# Editing a nanobody against a bacterial STAS/SEC14 domain-containing protein

The target is a bacterial STAS/SEC14 domain-containing protein: MTIHKLSFGEITILKPNLAEVIIGSHIEMDLQMVSEYHEFLLTHLDHPFNLLINKIHQYSYTFEAQQHLGTLPQINSMAVVAYNSVTENSTNSLIAIPRAMPWNIQLFKERKTALDWLESIAL

The starting binder is a nanobody, numbered sequentially along its chain: QVQLVESGGGLVQAGDSLRLSCAASGLTSDRYAMGWFRQAPGREREFVASIFVSNGYTYGTDSVKGRFAISRDNAKNTMYLQMNSLKPEDTAVYYCAARSISSPALDYQYWGQGTQVTVSS

Backbone model:
Amino acid sequence: MTIHKLSFGEITILKPNLAEVIIGSHIEMDLQMVSEYHEFLLTHLDHPFNLLINKIHQYSYTFEAQQHLGTLPQINSMAVVAYNSVTENSTNSLIAIPRAMPWNIQLFKERKTALDWLESIAL
Amino acid sequence: QVQLVESGGGLVQAGDSLRLSCAASGLTSDRYAMGWFRQAPGREREFVASIFVSNGYTYGTDSVKGRFAISRDNAKNTMYLQMNSLKPEDTAVYYCAARSISSPALDYQYWGQGTQVTVSS
């Protein structure tokens, strides 16, 4: 597996169709960073793919970024690991934004449980 | 309107280097990604590398990793693809492309005419 450093954090390719995403501490994800993120995913993963979004750090999104985040039809499922109630609440707010394509997304308190869930999903 | 013109293609030997250029005009802001794609005869056009105008971050496929380097000169509005250690399988028409960062990833709206790169053994 290979760790890739990006302007906003790092992405680790765990399997050809599975990546772990760690956004950096105090990053404000903007549309530029979302655009970079999506291009990276499409060019480095087999399609469709799953994402493990590991919220180790506190970070935020601009309004414009929230509207574009995760709009790739090639995303099959997302597991979000949230380690406290603040992160869980902010993630739930992000999930609640109306979108043309609904996400298959779940929150977890532990990385292992999140990975087990993603591995249970047929691609 | 955005216009892209490639140059620098040609016939070279395996192991040689080439530098492709893409002159851009009509980019009204730095909210773009620019990229290189290539298409070999009988094959689908494939992504090679991209660079984001505002911060200079670059992305490239594993197939060319370590051999090709993308860069951009902001003052000249020109993007480059430095191609080293060329192999016969790199033979293709190379296209310069650009997209708004608000458009879907890999959905490039502006395309150049292409420049032929031929690598002989």
């Amino acid at each position: 597996m290979t760790i890739h450093k990006l302007s906003f954090g790092e992405i680790t390719i765990l399997k050809p169709n599975l990546a772990e995403v760690i956004i950096g501490s105090h990053i404000e994800m903007d549309l530029q960073m979302v655009s970079e993120y999506h291009e990276f995913l499409l060019t480095h993963l087999d399609h469709p793919f799953n994402l493990l979004i590991n919220k180790i750090h506190q970070y935020s999104y601009t309004f414009e970024a929230q509207q574009h985040l995760g709009t790739l039809p090639q995303i099959n499922s997302m597991a979000v690991v949230a380690y406290n109630s603040v992160t869980e609440n902010s993630t739930n707010s992000l999930i609640a934004i109306p979108r043309a394509m609904p996400w298959n997304i779940q929150l977890f308190k532990e990385r292992k449980t999140a990975l087990d869930w993603l591995e249970s999903i047929a691609l | 309107q955005v216009q892209l013109v490639e140059s620098g293609g040609g016939l070279v030997q395996a192991g040689d280097s080439l530098r492709l250029s893409c002159a851009a005009s009509g980019l009204t802001s730095d909210r773009y990604a620019m990229g290189w794609f290539r298409q070999a005869p009988g094959r689908e056009r494939e992504f090679v590398a991209s660079i984001f105008v505002s911060n200079g971050y670059t992305y490239g496929t594993d197939s060319v990793k370590g051999r090709f380097a993308i860069s951009r000169d902001n003052a000249k509005n020109t993007m480059y693809l430095q191609m080293n250690s060329l192999k016969p399988e790199d033979t293709a028409v190379y296209y310069c492309a650009a997209r708004s960062i608000s458009s879907p990833a890999l959905d490039y709206q502006y395309w150049g005419q292409g420049t032929q790169v031929t690598v002989s053994s």

All structures and binding outcomes here are computed predictions, and none comes from an assay.

1. Do the binder edits A33V and A105P strengthen binding to the target? No, predicted binding is far weaker than for the starting design, which remains the parent sequence. Before the edits, binder A33 in CDR1 only grazes target E39, while A105 in CDR3 rests against the target's helical residues H38 and E39. The mutant cannot be placed with confidence. Valine adds bulk and proline restricts the backbone, so either might disturb a close fit.

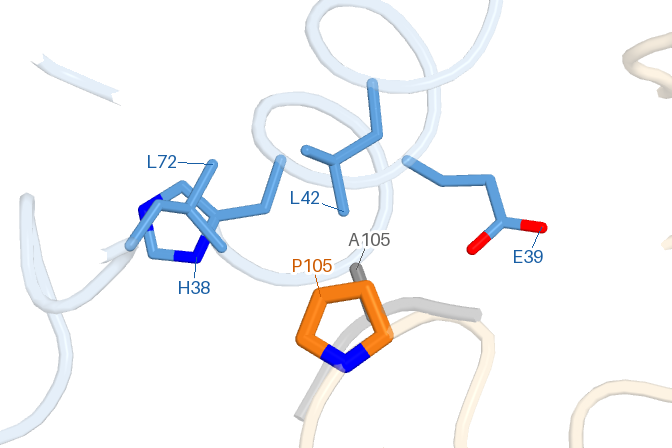
Binder edit A105P is shown with the old side chain in gray, the new one in orange and target H38, E39, L42 and L72 in blue. In every panel, a dashed line is a polar contact in that particular model; the text counts only contacts that most of the models share.

2. Should the pair Y59F and L106I be avoided? Yes, predicted binding drops. Binder position 59 in CDR2 loses its hydroxyl and its hydrogen bond to target E36, but the ring keeps its packing and also reaches E39. Binder position 106 in CDR3 keeps target L42 and trades E39 and T43 for L72. Binder I101 and A105 lose contacts too, suggesting that isoleucine, which branches nearer the backbone, may shift the loop.

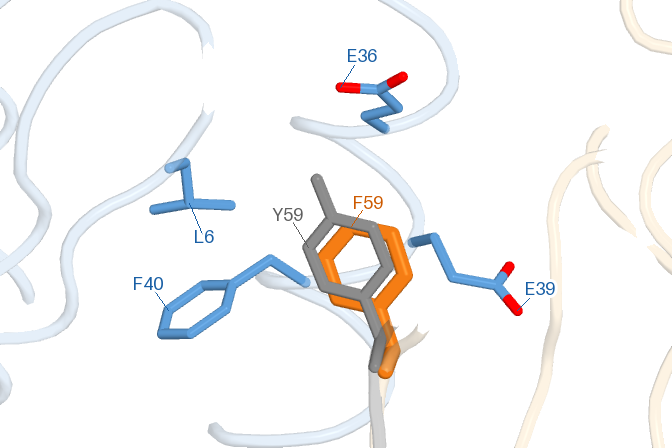
Binder edit Y59F is shown beside target L6, E36, E39 and F40.

3. Are Y59I and L106N harmful or helpful to the complex? They are predicted to be very harmful. In the parent sequence, binder Y59 covers target L6, E36 and F40, and binder L106 lies against target E39, L42 and T43. No reliable pose emerges for the mutant. Removing the ring and making the leucine polar plausibly weakens both packing patches.

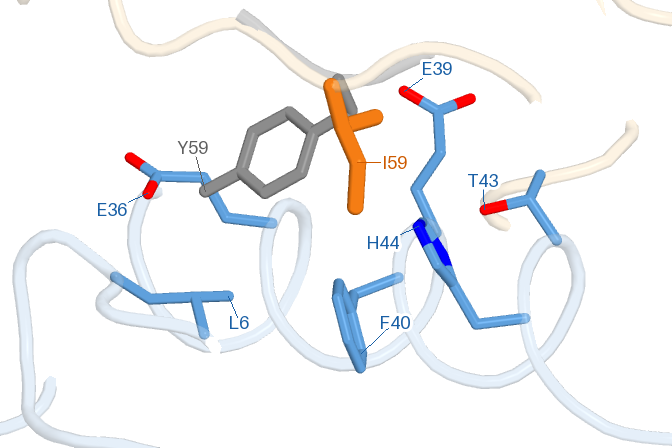
Binder edit Y59I is laid onto the parent's pose near target L6, E36, E39 and F40.

4. How does the mutant with N55K and I101S compare with the parent sequence? Its predicted affinity falls far short. Binder N55 in CDR2 originally hydrogen-bonds to target E36, and binder I101 in CDR3 touches target L31, Q32 and S35. The new contacts are uncertain. Lysine complements the glutamate's charge but may be too long, while serine gives up most of isoleucine's nonpolar surface.

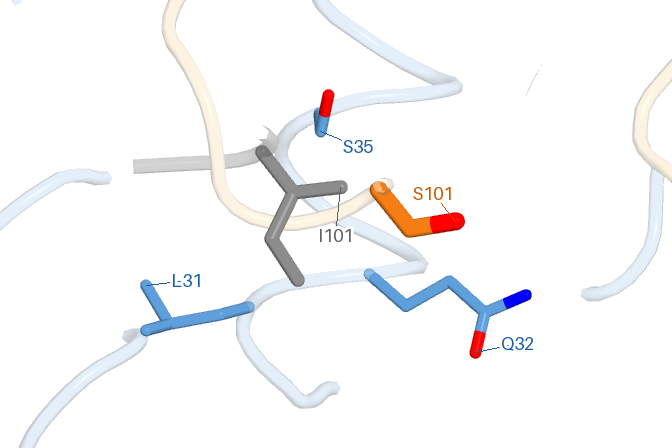
Binder edit I101S is shown with target L31, Q32 and S35.

5. Do F52Y, S54R and Y59F strengthen binding? Yes, predicted binding improves, and this mutant becomes the parent sequence. Binder Y52 keeps the ring's packing against target Q32, S35 and E36, and adds hydrogen bonds to E39 and to both the side chain and backbone of S35. Binder R54 exchanges a hydrogen bond to target Q32 for packing there and a salt bridge with D30. Binder F59 lies against target E36, E39 and F40. The new polar contacts may explain the gain, although none of these CDR2 edits is tested alone. Y59F also appears in mutant 2, which makes L106I the likelier problem there.

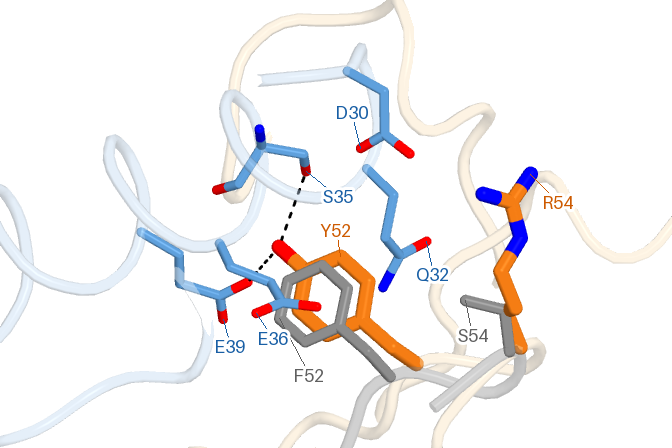
Binder edits F52Y and S54R are shown with target D30, Q32, S35, E36 and E39.

6. Should S102Y together with L106Y be avoided? Yes, modelled binding drops sharply. In the parent sequence, binder S102 touches target H68 and hydrogen-bonds to it through the binder backbone, while binder L106 meets target E39. The mutant has no dependable pose, perhaps because two large rings cannot fit where CDR3 approaches the target.

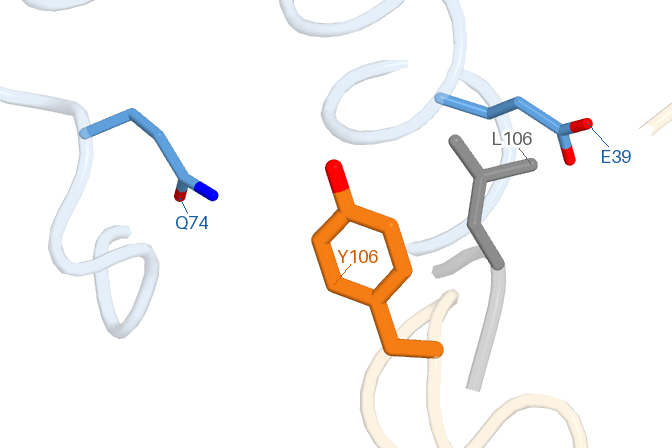
Binder edit L106Y is overlaid on the parent's pose beside target E39 and Q74.

7. Do S50T and I101T harm or help the complex? They harm it greatly in the prediction. Before the edits, binder S50 in CDR2 hydrogen-bonds to target E39, and binder I101 sits against target L31 and Q32. The mutant's placement is unresolved. Threonine keeps a hydroxyl at 50, but its methyl may crowd the site, and at 101 it is smaller and more polar than isoleucine.

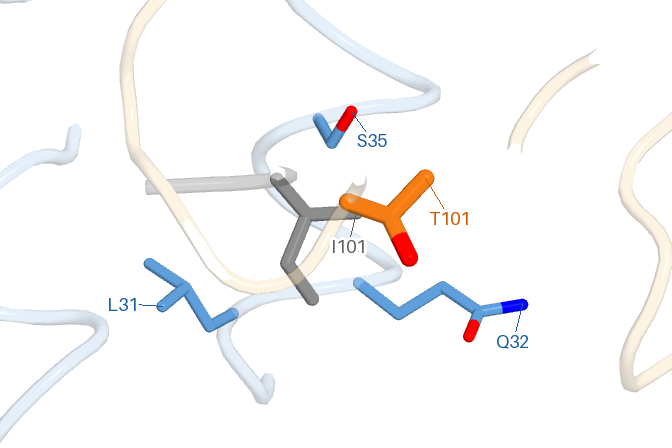
Binder edit I101T is shown near target L31, Q32 and S35.

8. How does the mutant carrying N55R, Y57R and A105K compare in affinity? It is predicted to fall well below the parent sequence. The edits replace binder N55, which hydrogen-bonds to target Q32 and E36, binder Y57, which leans on target E36, and binder A105, next to target H38 and E39. No trustworthy arrangement results. Positive charges look attractive beside glutamates, but these long side chains may lack the room or geometry to pair with them.

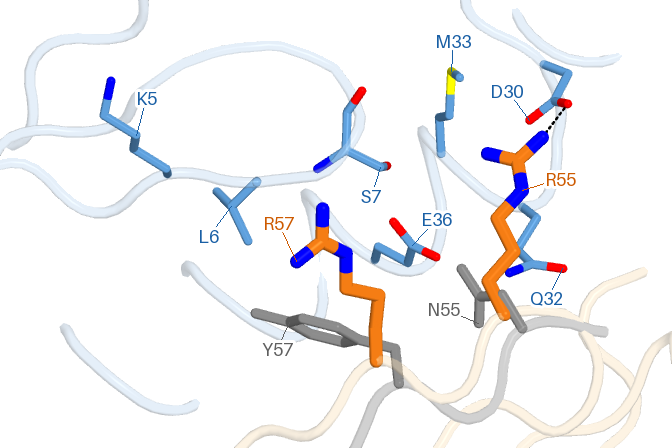
Binder edits N55R and Y57R are shown with target residues including L6, D30, Q32 and E36.

9. Do Y57Q, A105F and L106F strengthen binding? No, computed binding gets much weaker. Binder Q57 still touches target E36, but binder F105 makes no lasting contact. Binder F106 now covers target H38 and E39, the alanine's former partners, along with L42 and L72. Binder S102 stops packing against target H68, and the backbone of binder P104 gains a hydrogen bond to target T71. The rings seem to rearrange CDR3, and the new contacts apparently do not repay the cost.

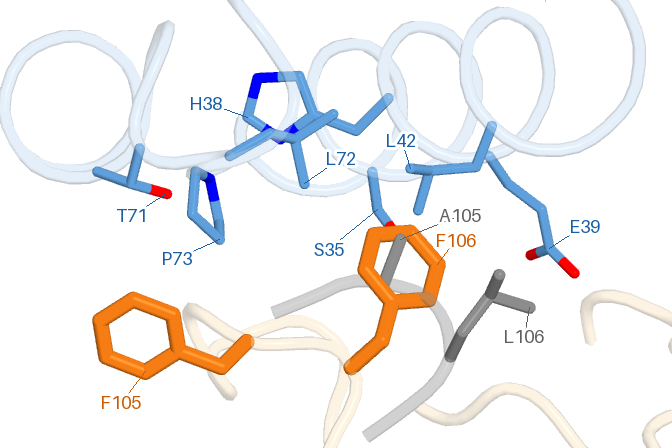
Binder edits L106F and A105F are shown near target H38, E39, L42 and L72, with the old binder laid onto the new pose.

10. Should the combination of R99Q and S102G be avoided? Yes, expected binding falls steeply. Binder R99 in CDR3 forms a salt bridge with target E39 and a hydrogen bond to S35, and neutral glutamine cannot supply that charge pairing. Glycine at binder position 102 could keep the backbone bond to target H68 but may loosen the loop. Both explanations are inferences, as the mutant cannot be positioned reliably.

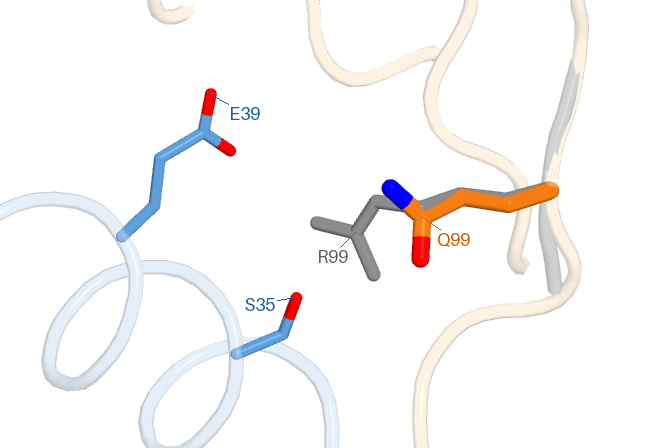
Binder edit R99Q is superimposed on the parent's pose with target S35 and E39.

11. Are Y52N, Y57G and F59K harmful or helpful? They are strongly harmful in the model. The three binder rings together cover target Q32, S35, E36, E39 and F40, and the mutant finds no convincing pose. A likely reason is that CDR2 loses much of its packing surface at once, along with the reach of the Y52 hydroxyl.

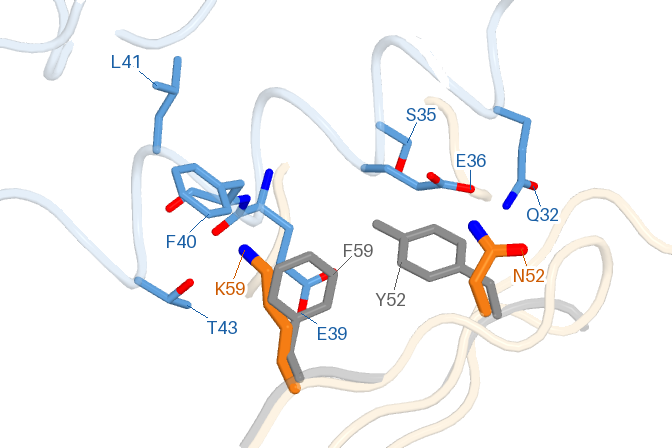
Binder edits Y52N and F59K are laid onto the parent's pose near target S35, E36, E39 and F40.

12. How does the mutant with Y52F, F59Y and I101L measure up to the parent sequence? Its predicted affinity is far lower. Two edits restore starting residues, removing the binder hydroxyl that bonds to target S35 and E39 and returning one to position 59. Leucine changes the shape offered to target L31 and Q32. With the pose uncertain, lost hydrogen bonds and a poorer fit at 101 are both plausible causes.

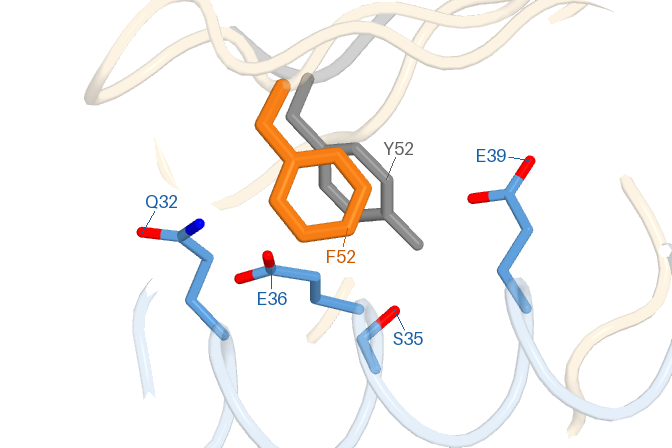
Binder edit Y52F is shown with target Q32, S35, E36 and E39.

13. Do N55T and Y57N strengthen binding? Yes, binding is predicted to be stronger, and both edits join the parent sequence. Binder T55 keeps a hydrogen bond to target E36, loses the one to Q32, and packs against both. Binder N57 touches target E36 as the tyrosine does and adds a hydrogen bond to it. Compact polar side chains seem to suit this glutamate, though the two edits' contributions cannot be separated.

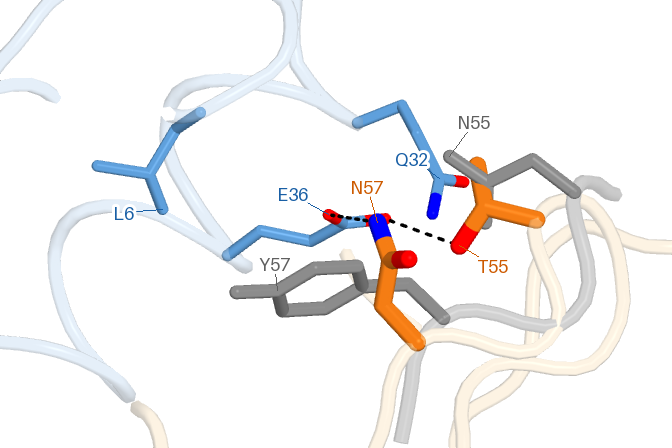
Binder edits N55T and Y57N are shown beside target L6, Q32 and E36.

14. Should the set Y52Q, T55N and F59Y be avoided? Yes, predicted binding drops a long way. Binder T55 and F59 both contact target E36, but their replacements already occur in earlier parent sequences. Suspicion therefore falls on binder Q52, which is flexible and lacks the ring that holds a hydroxyl against target S35 and E39. The mutant yields no secure pose to confirm this.

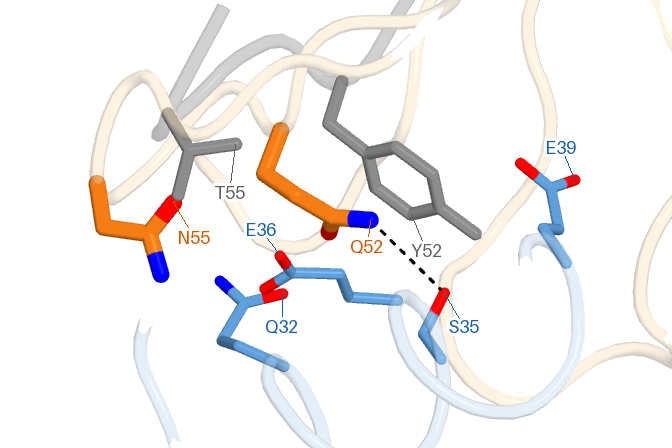
Binder edits Y52Q and T55N are shown with target Q32, S35, E36 and E39.

15. Are S50I and R54G harmful or helpful to the complex? They are predicted to be harmful. Binder I50 touches target E39 but cannot form serine's hydrogen bond, and binder G54 loses arginine's packing against target Q32. Binder Y52 also loses its hold on target E39. New contacts appear with target S7, H44 and the E36 backbone, but probably do not compensate for depriving a charged group of two polar partners.

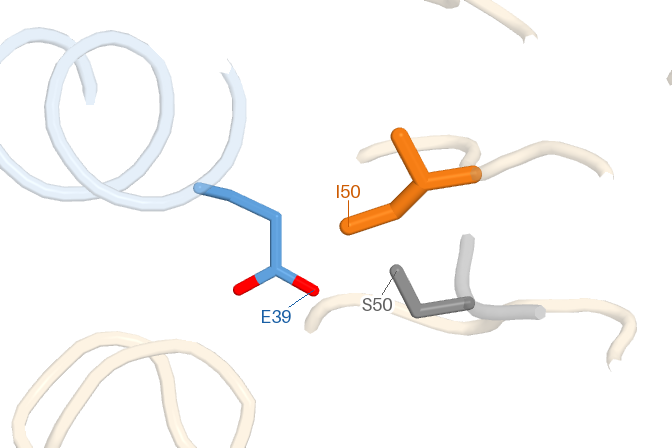
Binder edit S50I is shown next to target E39.

The best design is mutant 13, which carries F52Y, S54R, N55T, Y57N and Y59F. It has a confidently modelled interface and is predicted to bind far better than the starting design.

Its sequence is: QVQLVESGGGLVQAGDSLRLSCAASGLTSDRYAMGWFRQAPGREREFVASIYVRTGNTFGTDSVKGRFAISRDNAKNTMYLQMNSLKPEDTAVYYCAARSISSPALDYQYWGQGTQVTVSS

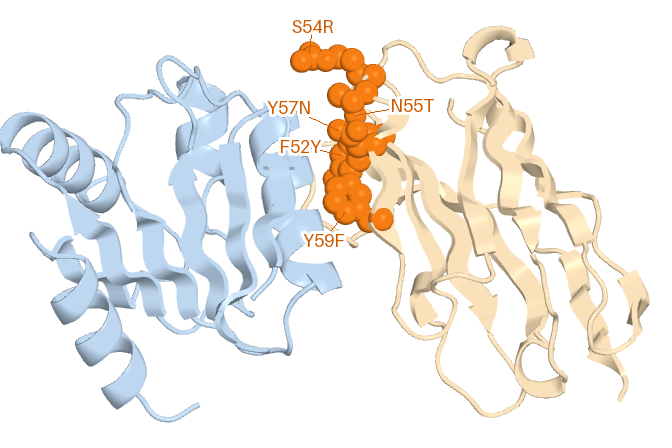
The final complex is shown with the target in pale blue, the binder in pale orange and the side chains that differ from the start as orange spheres.

The predictions favor a binder that surrounds the target's helical S35, E36 and E39 with well-placed polar partners. On the binder, a small hydroxyl side chain at 50, tyrosine at 52 and arginine at 99 converge on target E39, and the latter two also bond to S35. Short polar residues at binder positions 55 and 57 engage target E36, while phenylalanine at 59 covers target E36, E39 and F40.

Around this center, binder I101 and L106 supply aliphatic packing against target L31 and L42, respectively. Binder R54 rests on target Q32, although its salt bridge to D30 is absent from the final model. Binder R31, F47 and S102 meet target E64, T43 and H68, respectively.

Because every mutant combines edits, the warnings apply most firmly to those combinations. The predictions disfavor removing the rings at binder positions 52 and 59, giving up the charge at 99, enlarging 50, or adding long positive side chains merely because glutamates are near. They also favor keeping the shape of CDR3, since every mutant that alters it fares worse.